# Nanobody design against a clostridial CYTH domain-containing protein

Target, a CYTH domain-containing protein from Clostridia: MNKEIERKFAVKYLPENLNVESIVHIKQAFIYRDKLTLIRIRDIKESYPKDKQIYIYTLKTKGDIEYNNNYDVAKKYEIENEIDKELFDKLIKNKISNIIEKTRIKIPIENNLKVEIDIYYDYLEGLLTAEIEFPNEELANKFQKPAWLGKELGYKKLSNRKLAEMTKDEWQKEVTKEMIENNNIIIKQLKDNYNIK

Starting nanobody binder, numbered sequentially along the chain: QVQLQESGGGLVQAGGSLRLSCAASGTVTDITKMGWYRQAPGKEREFVATINSDGDPLYADSVKGRFTISRDNAKNTVYLQMNSLKPEDTAVYYCAVGVTRRSPGLTLRIYWGQGTQVTVSS

The two are predicted to dock like this:
């Protein structure tokens, strides 16, 4: 039973002393969706710490969601398996969404938290996000963002599920100029600093 | 360790040109970018230009169209051609070289030069 507590931020500037744990290039799309079920496939090419190529099939079913005045846990079934390239190539032909292409840079921070910086490409070019997954709501609510993170982004509107169904114009309406005005400079700094192509 | 040797600064009249150079020596494998920053008296150090290992430059808006950065990877040297100089370009110019290190994660270490004075008189 998995509960996802996530906060998503703009990136304000790039601090000097980041310790990068991993760098992966991701191409992903949905191949099935209904009210209860999502199927996503991902092409993942890791470039750091070592060169590695994998393809992943993920099936998620929505479980029971309980809301009351007290905290409740959303319940999901999830099946995730590595698949080979031949199967990936066949499944991607049946995509029902845009392909999201991004580079993900994982950076450990204090309290065993990690920031995932996503650099987006193609129709999402210019979008740059920093995501943090929290083990519980208490830590999420108490989190004091470091100065280099900007405004919090609307997670329901800018999730990868939502982004995969948006046009360029639609996602650009979900951000302010202040949230993205420095993105191209920061993206170039990231690419140059860590040799991301 | 990386050692940086800067040259090319000096006094020049407004509208003139200077060419800065910075040669990196020592442990110079894994240089990812090279560049220039500047600091005028009483101000914070500011970005001027960088160039990555593929030769793709990035410029501050205040210098676009007037300054050109280039690098010679065989000599581990970065150059800044400064044209149409203005009195507000007066500063100490610092060479900066970024080197990635592996252990235990991937970190970026910035090495700085000692600085070279550029003075633009009216």
């Amino acid at each position: 039973m998995n509960k996802e507590i996530e906060r998503k931020f703009a990136v304000k500037y790039l601090p000097e002393n980041l310790n990068v744990e991993s760098i992966v290039h991701i191409k992903q799309a949905f191949i099935y969706r209904d009210k209860l079920t999502l199927i996503r496939i991902r092409d993942i090419k890791e470039s750091y710490p070592k060169d590695k190529q994998i393809y992943i099939y993920t099936l998620k079913t929505k479980g029971d969601i309980e809301y009351n005045n007290n905290y409740d846990v959303a319940k999901k079934y999830e099946i995730e398996n590595e698949i080979d390239k031949e199967l990936f190539d066949k499944l991607i032909k049946n995509k029902i969404s845009n392909i999201i292409e991004k580079t993900r840079i994982k950076i450990p921070i204090e309290n065993n938290l990690k920031v995932e910086i996503d650099i987006y490409y193609d129709y999402l070019e210019g979008l740059l996000t920093a995501e943090i997954e929290f083990p519980n709501e208490e830590l999420a609510n108490k989190f004091q963002k470091p100065a280099w993170l900007g405004k919090e982004l609307g997670y329901k509107k800018l999730s990868n599920r939502k982004l995969a169904e948006m046009t360029k114009d639609e996602w650009q309406k979900e951000v302010t100029k202040e949230m993205i005005e420095n993105n191209n400079i920061i993206i170039k700094q990231l690419k140059d600093n860590y040799n991301i192509k | 360790q990386v050692q940086l040797q800067e040259s090319g600064g000096g006094l020049v009249q407004a509208g003139g040109s200077l060419r800065l150079s910075c040669a990196a020596s020592g442990t110079v494998t894994d240089i990812t970018k090279m560049g220039w920053y500047r600091q005028a008296p009483g101000k914070e150090r500011e970005f001027v230009a960088t160039i990555n290992s593929d030769g793709d430059p990035l410029y501050a808006d205040s210098v676009k169209g007037r300054f050109t950065i280039s690098r010679d990877n065989a000599k581990n040297t970065v150059y800044l051609q400064m044209n149409s100089l203005k009195p507000e370009d007066t500063a100490v110019y610092y060479c900066a070289v970024g080197v990635t290190r592996r252990s235990p994660g991937l970190t970026l270490r910035i090495y700085w030069g000692q600085g070279t004075q550029v003075t633009v008189s009216s």

All structures and binding outcomes described here were computed, and none was measured experimentally.

## The CDR loops

Candidate 1 introduced S53R, P57Y and L58G into CDR2 of the starting design, which served as the first template and had no reliable pose on the target. Once these replacements were made, the predicted interaction was weakened. The candidate also lacked a reliable pose, so no contacts could explain the decline.

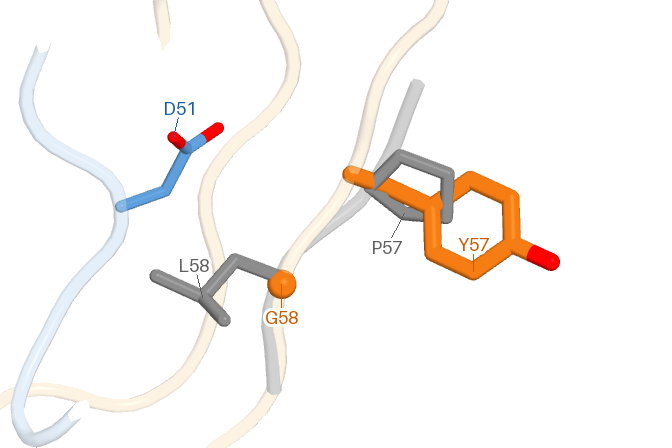
P57Y and L58G near target D51, with the designs superposed, old side chains in gray, new ones in orange and target residues in blue. Dashes in these pictures mark polar contacts in a single prediction; some don't hold up in repeat predictions, and the text doesn't count them.

Candidate 2 combined T32R in CDR1 with D56L and L58V in CDR2, again at positions without established contacts. As far as predicted binding went, the combination was detrimental. The binder's placement remained uncertain, and the starting design stayed as the template.

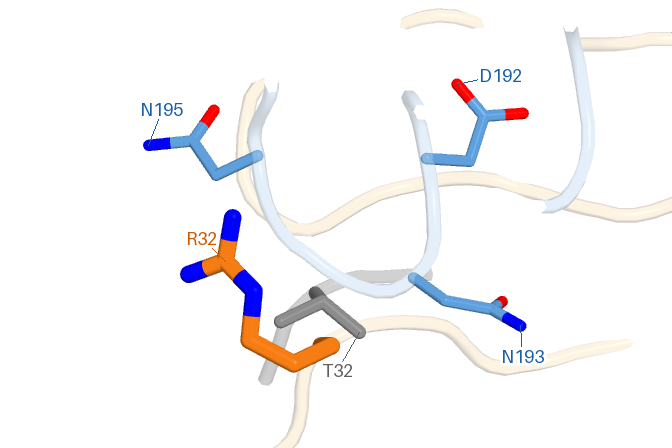
T32R with target D192, N193 and N195.

Candidate 3 carried K33L in CDR1 and G98N and R102S in CDR3, none of whose original residues had a known partner. Predicted affinity improved greatly, and this candidate became the template. The binder now had a defined pose, with L33 against Q189 and D192 of a target helix and N98 packing and hydrogen bonding with target N193. S102 made no consistent contact. A compact nonpolar side chain and a new amide plausibly suited the helix surface, although no single replacement could be credited.

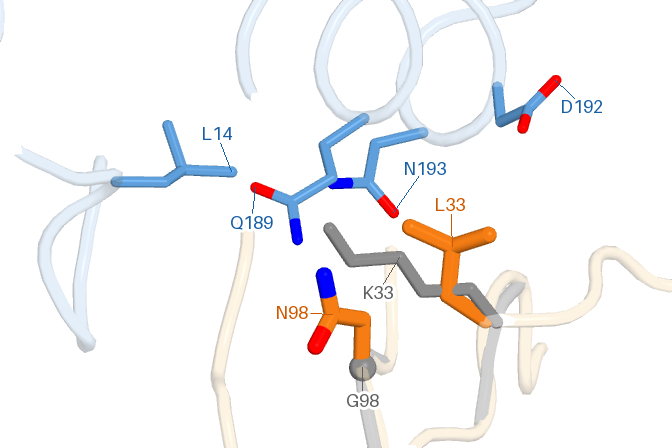
K33L and G98N with target L14, Q189, D192 and N193, the two designs superposed.

## CDR2 and the target helix

Candidate 4 carried P57Q, replacing a proline that only grazed target K188. Following this replacement, the modelled complex was less stable. Q57 found no lasting partner on the target. Proline restricts the backbone and may have helped shape CDR2, but the contacts alone did not explain the loss.

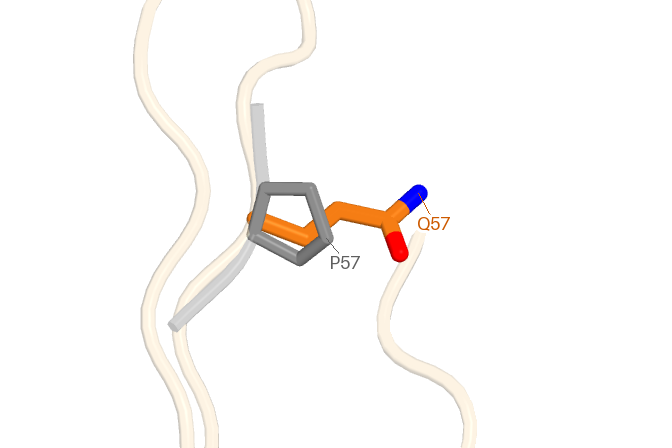
P57Q, with no target residue near enough to be drawn.

Candidate 5 introduced L58D where leucine had rested against target I185 and K188. Once it was made, the predicted interaction was undermined, and the template was kept. D58 still lay against K188 and formed a salt bridge with it, but lost I185 and brought a negative charge close to target D192. Repulsion between the two carboxylates may have outweighed the new ion pair.

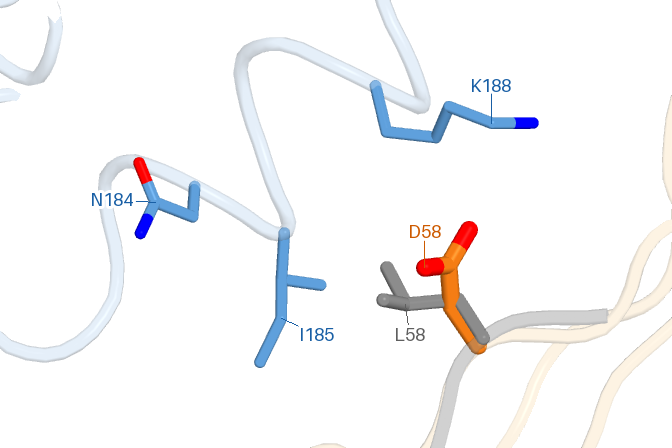
L58D with target N184, I185 and K188.

## CDR3 and the target strand

Candidate 6 combined N52L in CDR2 with L106S and T107S in CDR3. Binder N52 had packed and hydrogen bonded with target D192, while T107 only brushed target L18 and N19. Binder L106 had paired its backbone with target V20, made a backbone hydrogen bond to Y48 and packed against V20, Y48 and Y194. For predicted binding, the set was highly detrimental. No dependable pose remained. Losing a polar partner for D192 and a leucine from a hydrophobic patch could each have contributed.

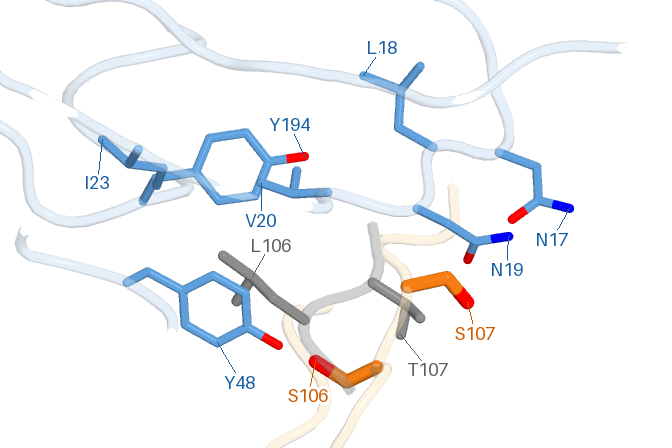
L106S and T107S laid onto the template's pose, with target residues including L18, N19, V20, Y48 and Y194.

Candidate 7 made three hydrophobic exchanges, L33M, L106F and L108I. Binder L33 had contacted target Q189 and D192, and L106 had occupied the patch formed by target V20, Y48 and Y194. Binder L108 had paired backbones with target L18 and packed against L18, N193 and Y194. Predicted affinity fell far below that of the template. The binder could no longer be placed with confidence, suggesting that at least one of these sites depended on shape as well as hydrophobicity.

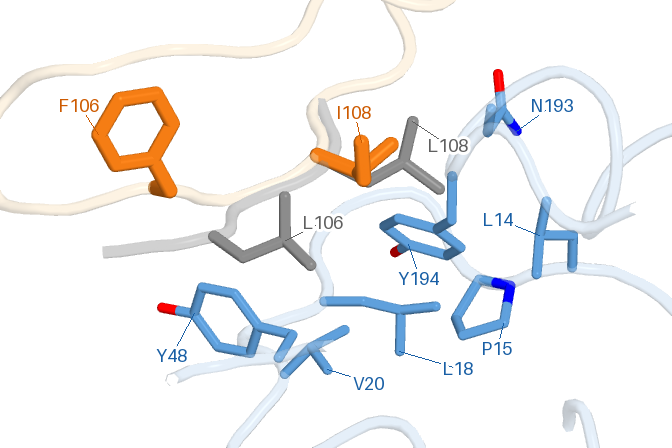
L106F and L108I laid onto the template's pose, with target residues including L18, V20, Y48 and Y194.

Candidate 8 carried L108K alone, changing the leucine that lay along target L18 and reached N193 and Y194. Following the replacement, the modelled complex was much less stable. Its pose was again unresolved. A charged, flexible side chain was probably a poor substitute for leucine next to nonpolar L18.

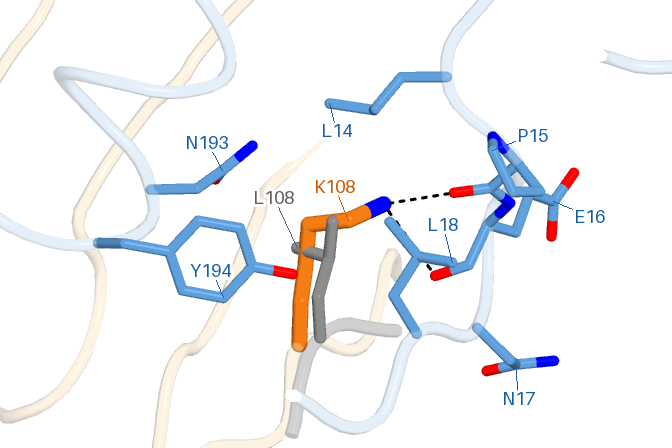
L108K with target residues including L14, L18, N193 and Y194.

Candidate 9 replaced the same leucine, with the same contacts, by L108Y. Once tyrosine was in place, the predicted interaction was severely undermined, so the template again went unchanged. Y108 touched target L14, P15, E16, N193 and Y194, but its backbone paired with N17 instead of L18. Binder I110 exchanged its backbone pairing with target E16 for another backbone hydrogen bond to that residue. Binder W112 lost its hydrogen bond to E16, and binder T32 lost its packing on target N193. The larger ring apparently pulled CDR3 out of register with the target strand.

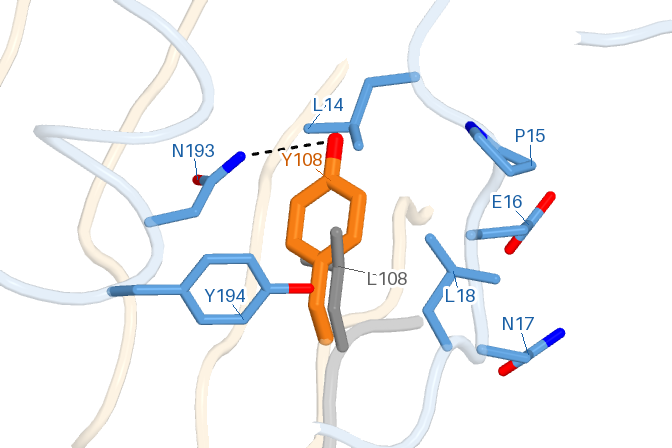
L108Y with target L14, P15, E16, N17, L18, N193 and Y194.

## CDR1 and the target helix

Candidate 10 carried L33Q, at the leucine resting on target Q189 and D192. As far as predicted binding went, it was roughly neutral and was not carried forward. Q33 kept the packing on Q189 and hydrogen bonded to D192, while binder D56 gained a backbone hydrogen bond to target K188. Polar bonding seemed to substitute for nonpolar packing without net benefit.

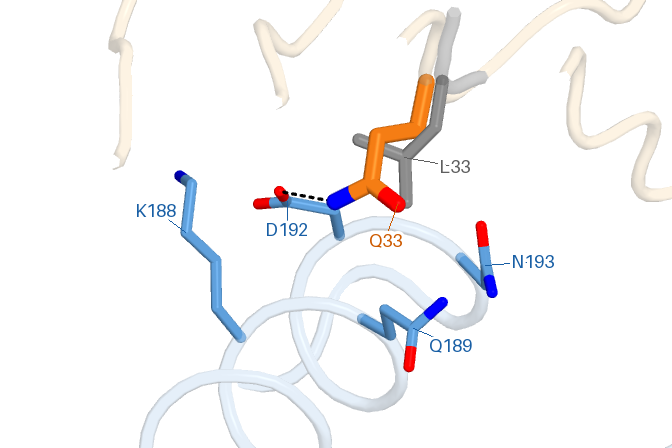
L33Q with target K188, Q189, D192 and N193.

Candidate 11 introduced T32N, replacing a threonine that packed against target N193 and hydrogen bonded to it. Predicted affinity was greatly diminished relative to the template. N32 made only glancing contact with target D192 and N193, and the pose shifted. Binder R109 also lost its hydrogen bond to target N17, and binder W112 its packing on target E16. Threonine's short, branched side chain probably held its hydroxyl in a position that the amide could not reproduce.

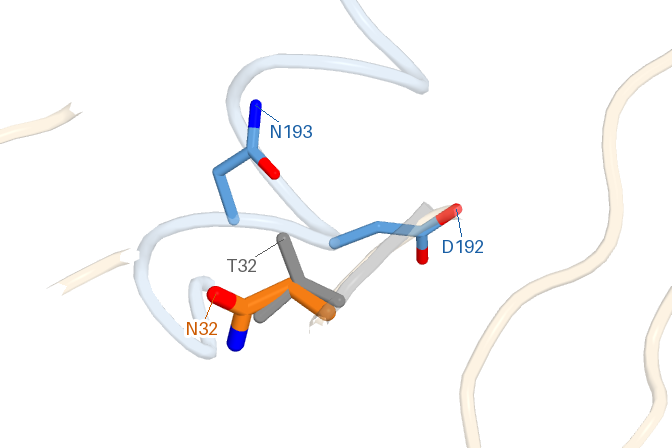
T32N with target D192 and N193.

Candidate 12 carried L33F, again replacing the leucine against target Q189 and D192. Following this replacement, the modelled complex was about equally stable, and the template was retained. The binder adopted a different pose, however, with F33 against target Y57, L59, I79 and E80. The result therefore did not show that the original helix site could accommodate an aromatic ring.

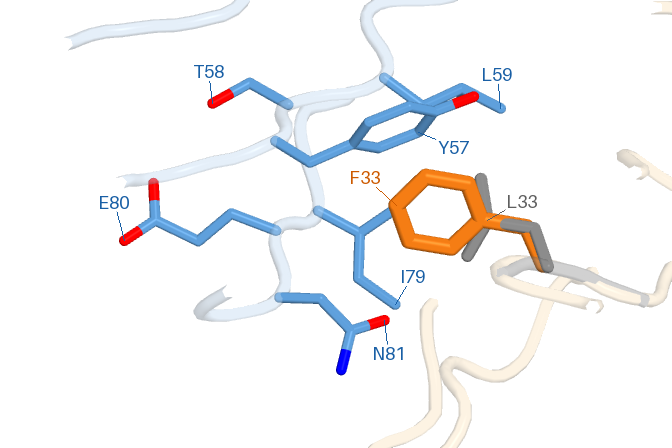
L33F with target residues including Y57, L59, I79 and E80, the two designs superposed.

## CDR3 and CDR2 along the helix and adjacent loop

Candidate 13 introduced T100V in CDR3, where threonine had hydrogen bonded to the backbone of target N193 and packed against Y194. Once it was made, the predicted interaction was strengthened, and this candidate became the template. V100 gave up the hydrogen bond and packed on both N193 and Y194, while binder L108 lost its contacts with those two residues. Valine is nearly the same shape as threonine, so the gain probably came from a more nonpolar surface beside the aromatic ring.

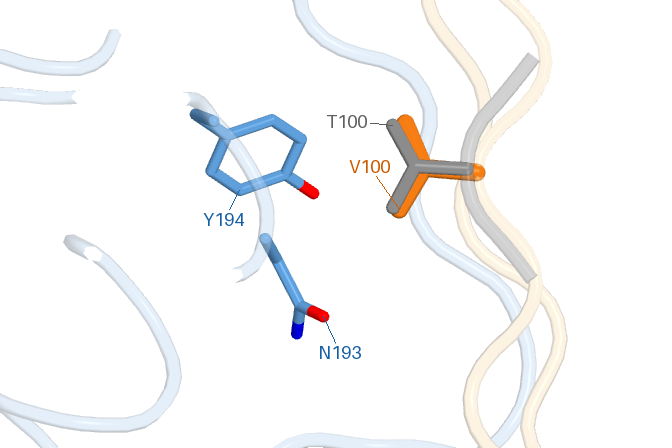
T100V with target N193 and Y194.

Candidate 14 carried I110M. The isoleucine had packed against target L14 and E16 and paired its backbone with E16. In terms of predicted binding, the replacement was about neutral and was not adopted. M110 preserved all these contacts, and binder L108 regained its packing on target N193 and Y194 without evident benefit. The position appeared to accept either nonpolar side chain while its backbone pairing held.

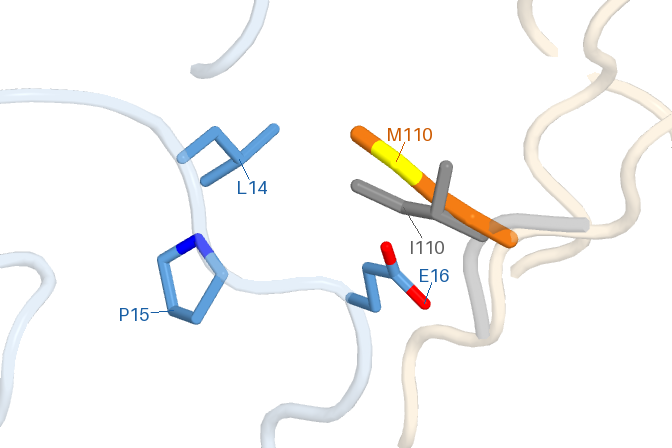
I110M with target L14, P15 and E16.

Candidate 15 introduced L58N at the CDR2 leucine contacting target I185 and K188. Predicted affinity improved, and the candidate became the new template. N58 packed only against K188. Both asparagine and the earlier aspartate had lost I185, which pointed to charge near target D192 as the aspartate's liability. A neutral amide may have suited these charged surroundings, although the contacts did not explain its advantage over leucine.

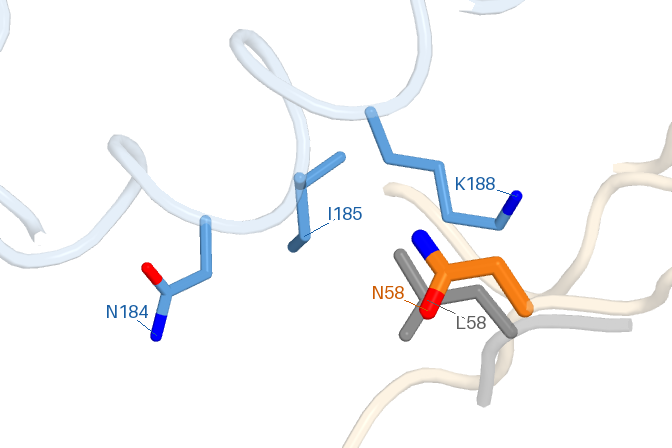
L58N with target N184, I185 and K188.

## The CDR loops across helix and strand

Candidate 16 combined L33Q, T107S and R109K. Binder L33 had rested on target Q189 and D192, T107 had grazed target L18 and N19, and R109 had packed and hydrogen bonded with target N17. Following these replacements, the modelled complex was far less stable. Q33 again packed on Q189 and bonded to D192, and S107 kept the same marginal contacts. K109 lost the hydrogen bond and only skimmed target E16 and N17. Because L33Q alone had been neutral on an earlier template, loss of the arginine was the likeliest cause, though it was not tested separately.

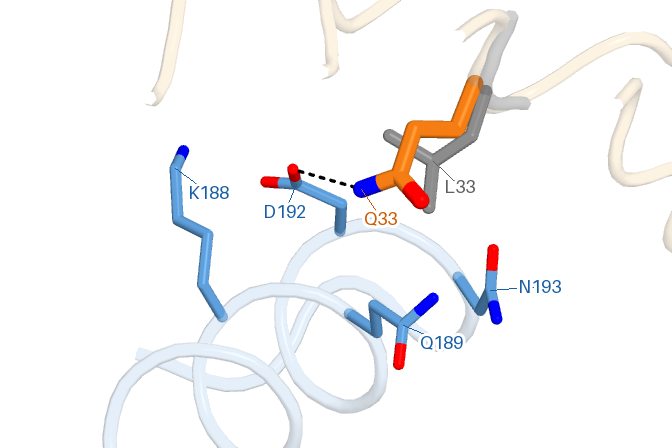
L33Q with target K188, Q189, D192 and N193.

Candidate 17 carried T32H, P57G and L108Y. Binder T32 had packed and hydrogen bonded with target N193, P57 had lightly touched target K188, and L108 had packed and paired backbones with target L18. Once all three were made, the predicted interaction was greatly weakened. No reliable pose was found. Each position had already proved sensitive to a single replacement, so all three may have contributed.

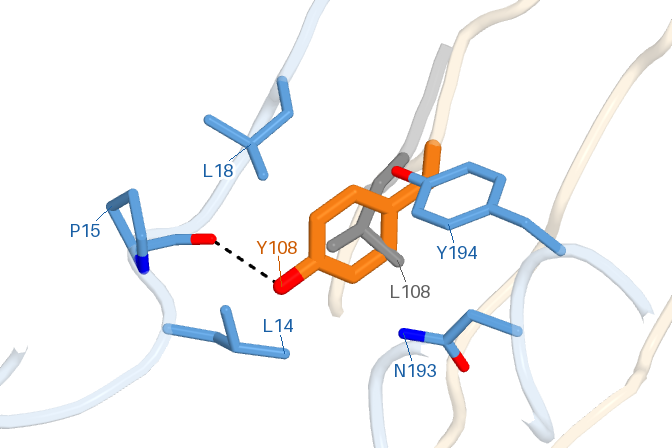
L108Y with target L14, P15, L18, N193 and Y194.

Candidate 18 introduced N98R, L108R and I110T into CDR3. Binder N98 had packed and hydrogen bonded with target N193, and L108 had lain along target L18. Binder I110 had packed against target L14 and E16 and paired backbones with E16. As far as predicted binding went, the combination was strongly detrimental, and the template stood. The candidate had no well-defined pose. Two long, charged side chains and a smaller polar one probably disrupted both the helix contact and the strand pairing, but their effects could not be separated.

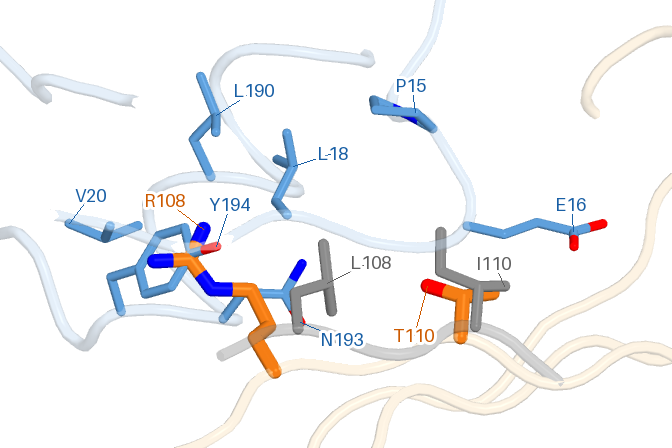
L108R and I110T laid onto the template's pose, with target residues including E16, L18, N193 and Y194.

## The whole interface

Candidate 15 was the best design overall, carrying K33L, L58N, G98N, T100V and R102S. Its interface was modelled with confidence, and its predicted binding was far better than that of the starting design.

Final binder sequence: QVQLQESGGGLVQAGGSLRLSCAASGTVTDITLMGWYRQAPGKEREFVATINSDGDPNYADSVKGRFTISRDNAKNTVYLQMNSLKPEDTAVYYCAVNVVRSSPGLTLRIYWGQGTQVTVSS

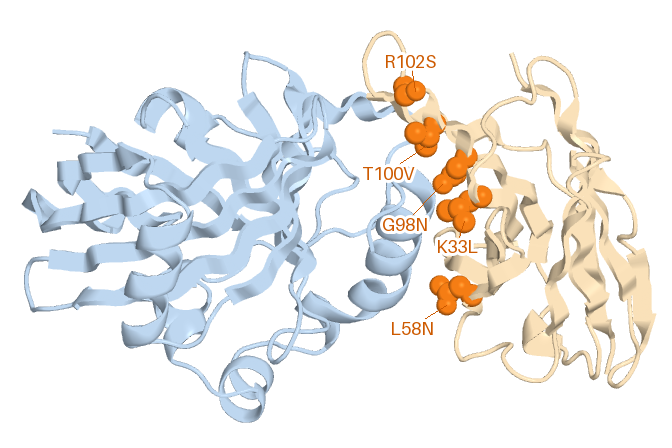
The final complex, with the target in pale blue, the binder in pale orange and side chains that differ from the start as orange spheres.

The predictions favored a binder that gripped two neighboring features of the target. The first was the loop and strand from L14 to V20, where binder L106, L108 and I110 paired backbones with target V20, L18 and E16, respectively. Leucine was preferred at 108, and either isoleucine or methionine served at 110. Leucine at 106 and arginine at 109, which bonded to target N17, also appeared worth keeping, although they were changed only in combinations.

The second feature was the helix from I185 to Y194. Here the predictions favored threonine at binder position 32, valine at 100, leucine or glutamine at 33, proline at 57 and a neutral amide at 58. Binder N52 and N98 supplied hydrogen bonds to target D192 and N193, and binder D56 formed a salt bridge with target K188 despite lying near D192. The framework, which was never varied, added Y37 against target Q189, E44 against K12, F47 against I185 and W112 against E16.

The predictions disfavored a charged or aromatic side chain at binder position 108, asparagine in place of T32, and an added negative charge at 58 near target D192. Overall, they favored compact side chains that preserved the CDR3 backbone register, and an extra hydrogen bond or salt bridge was not in itself enough to improve a design.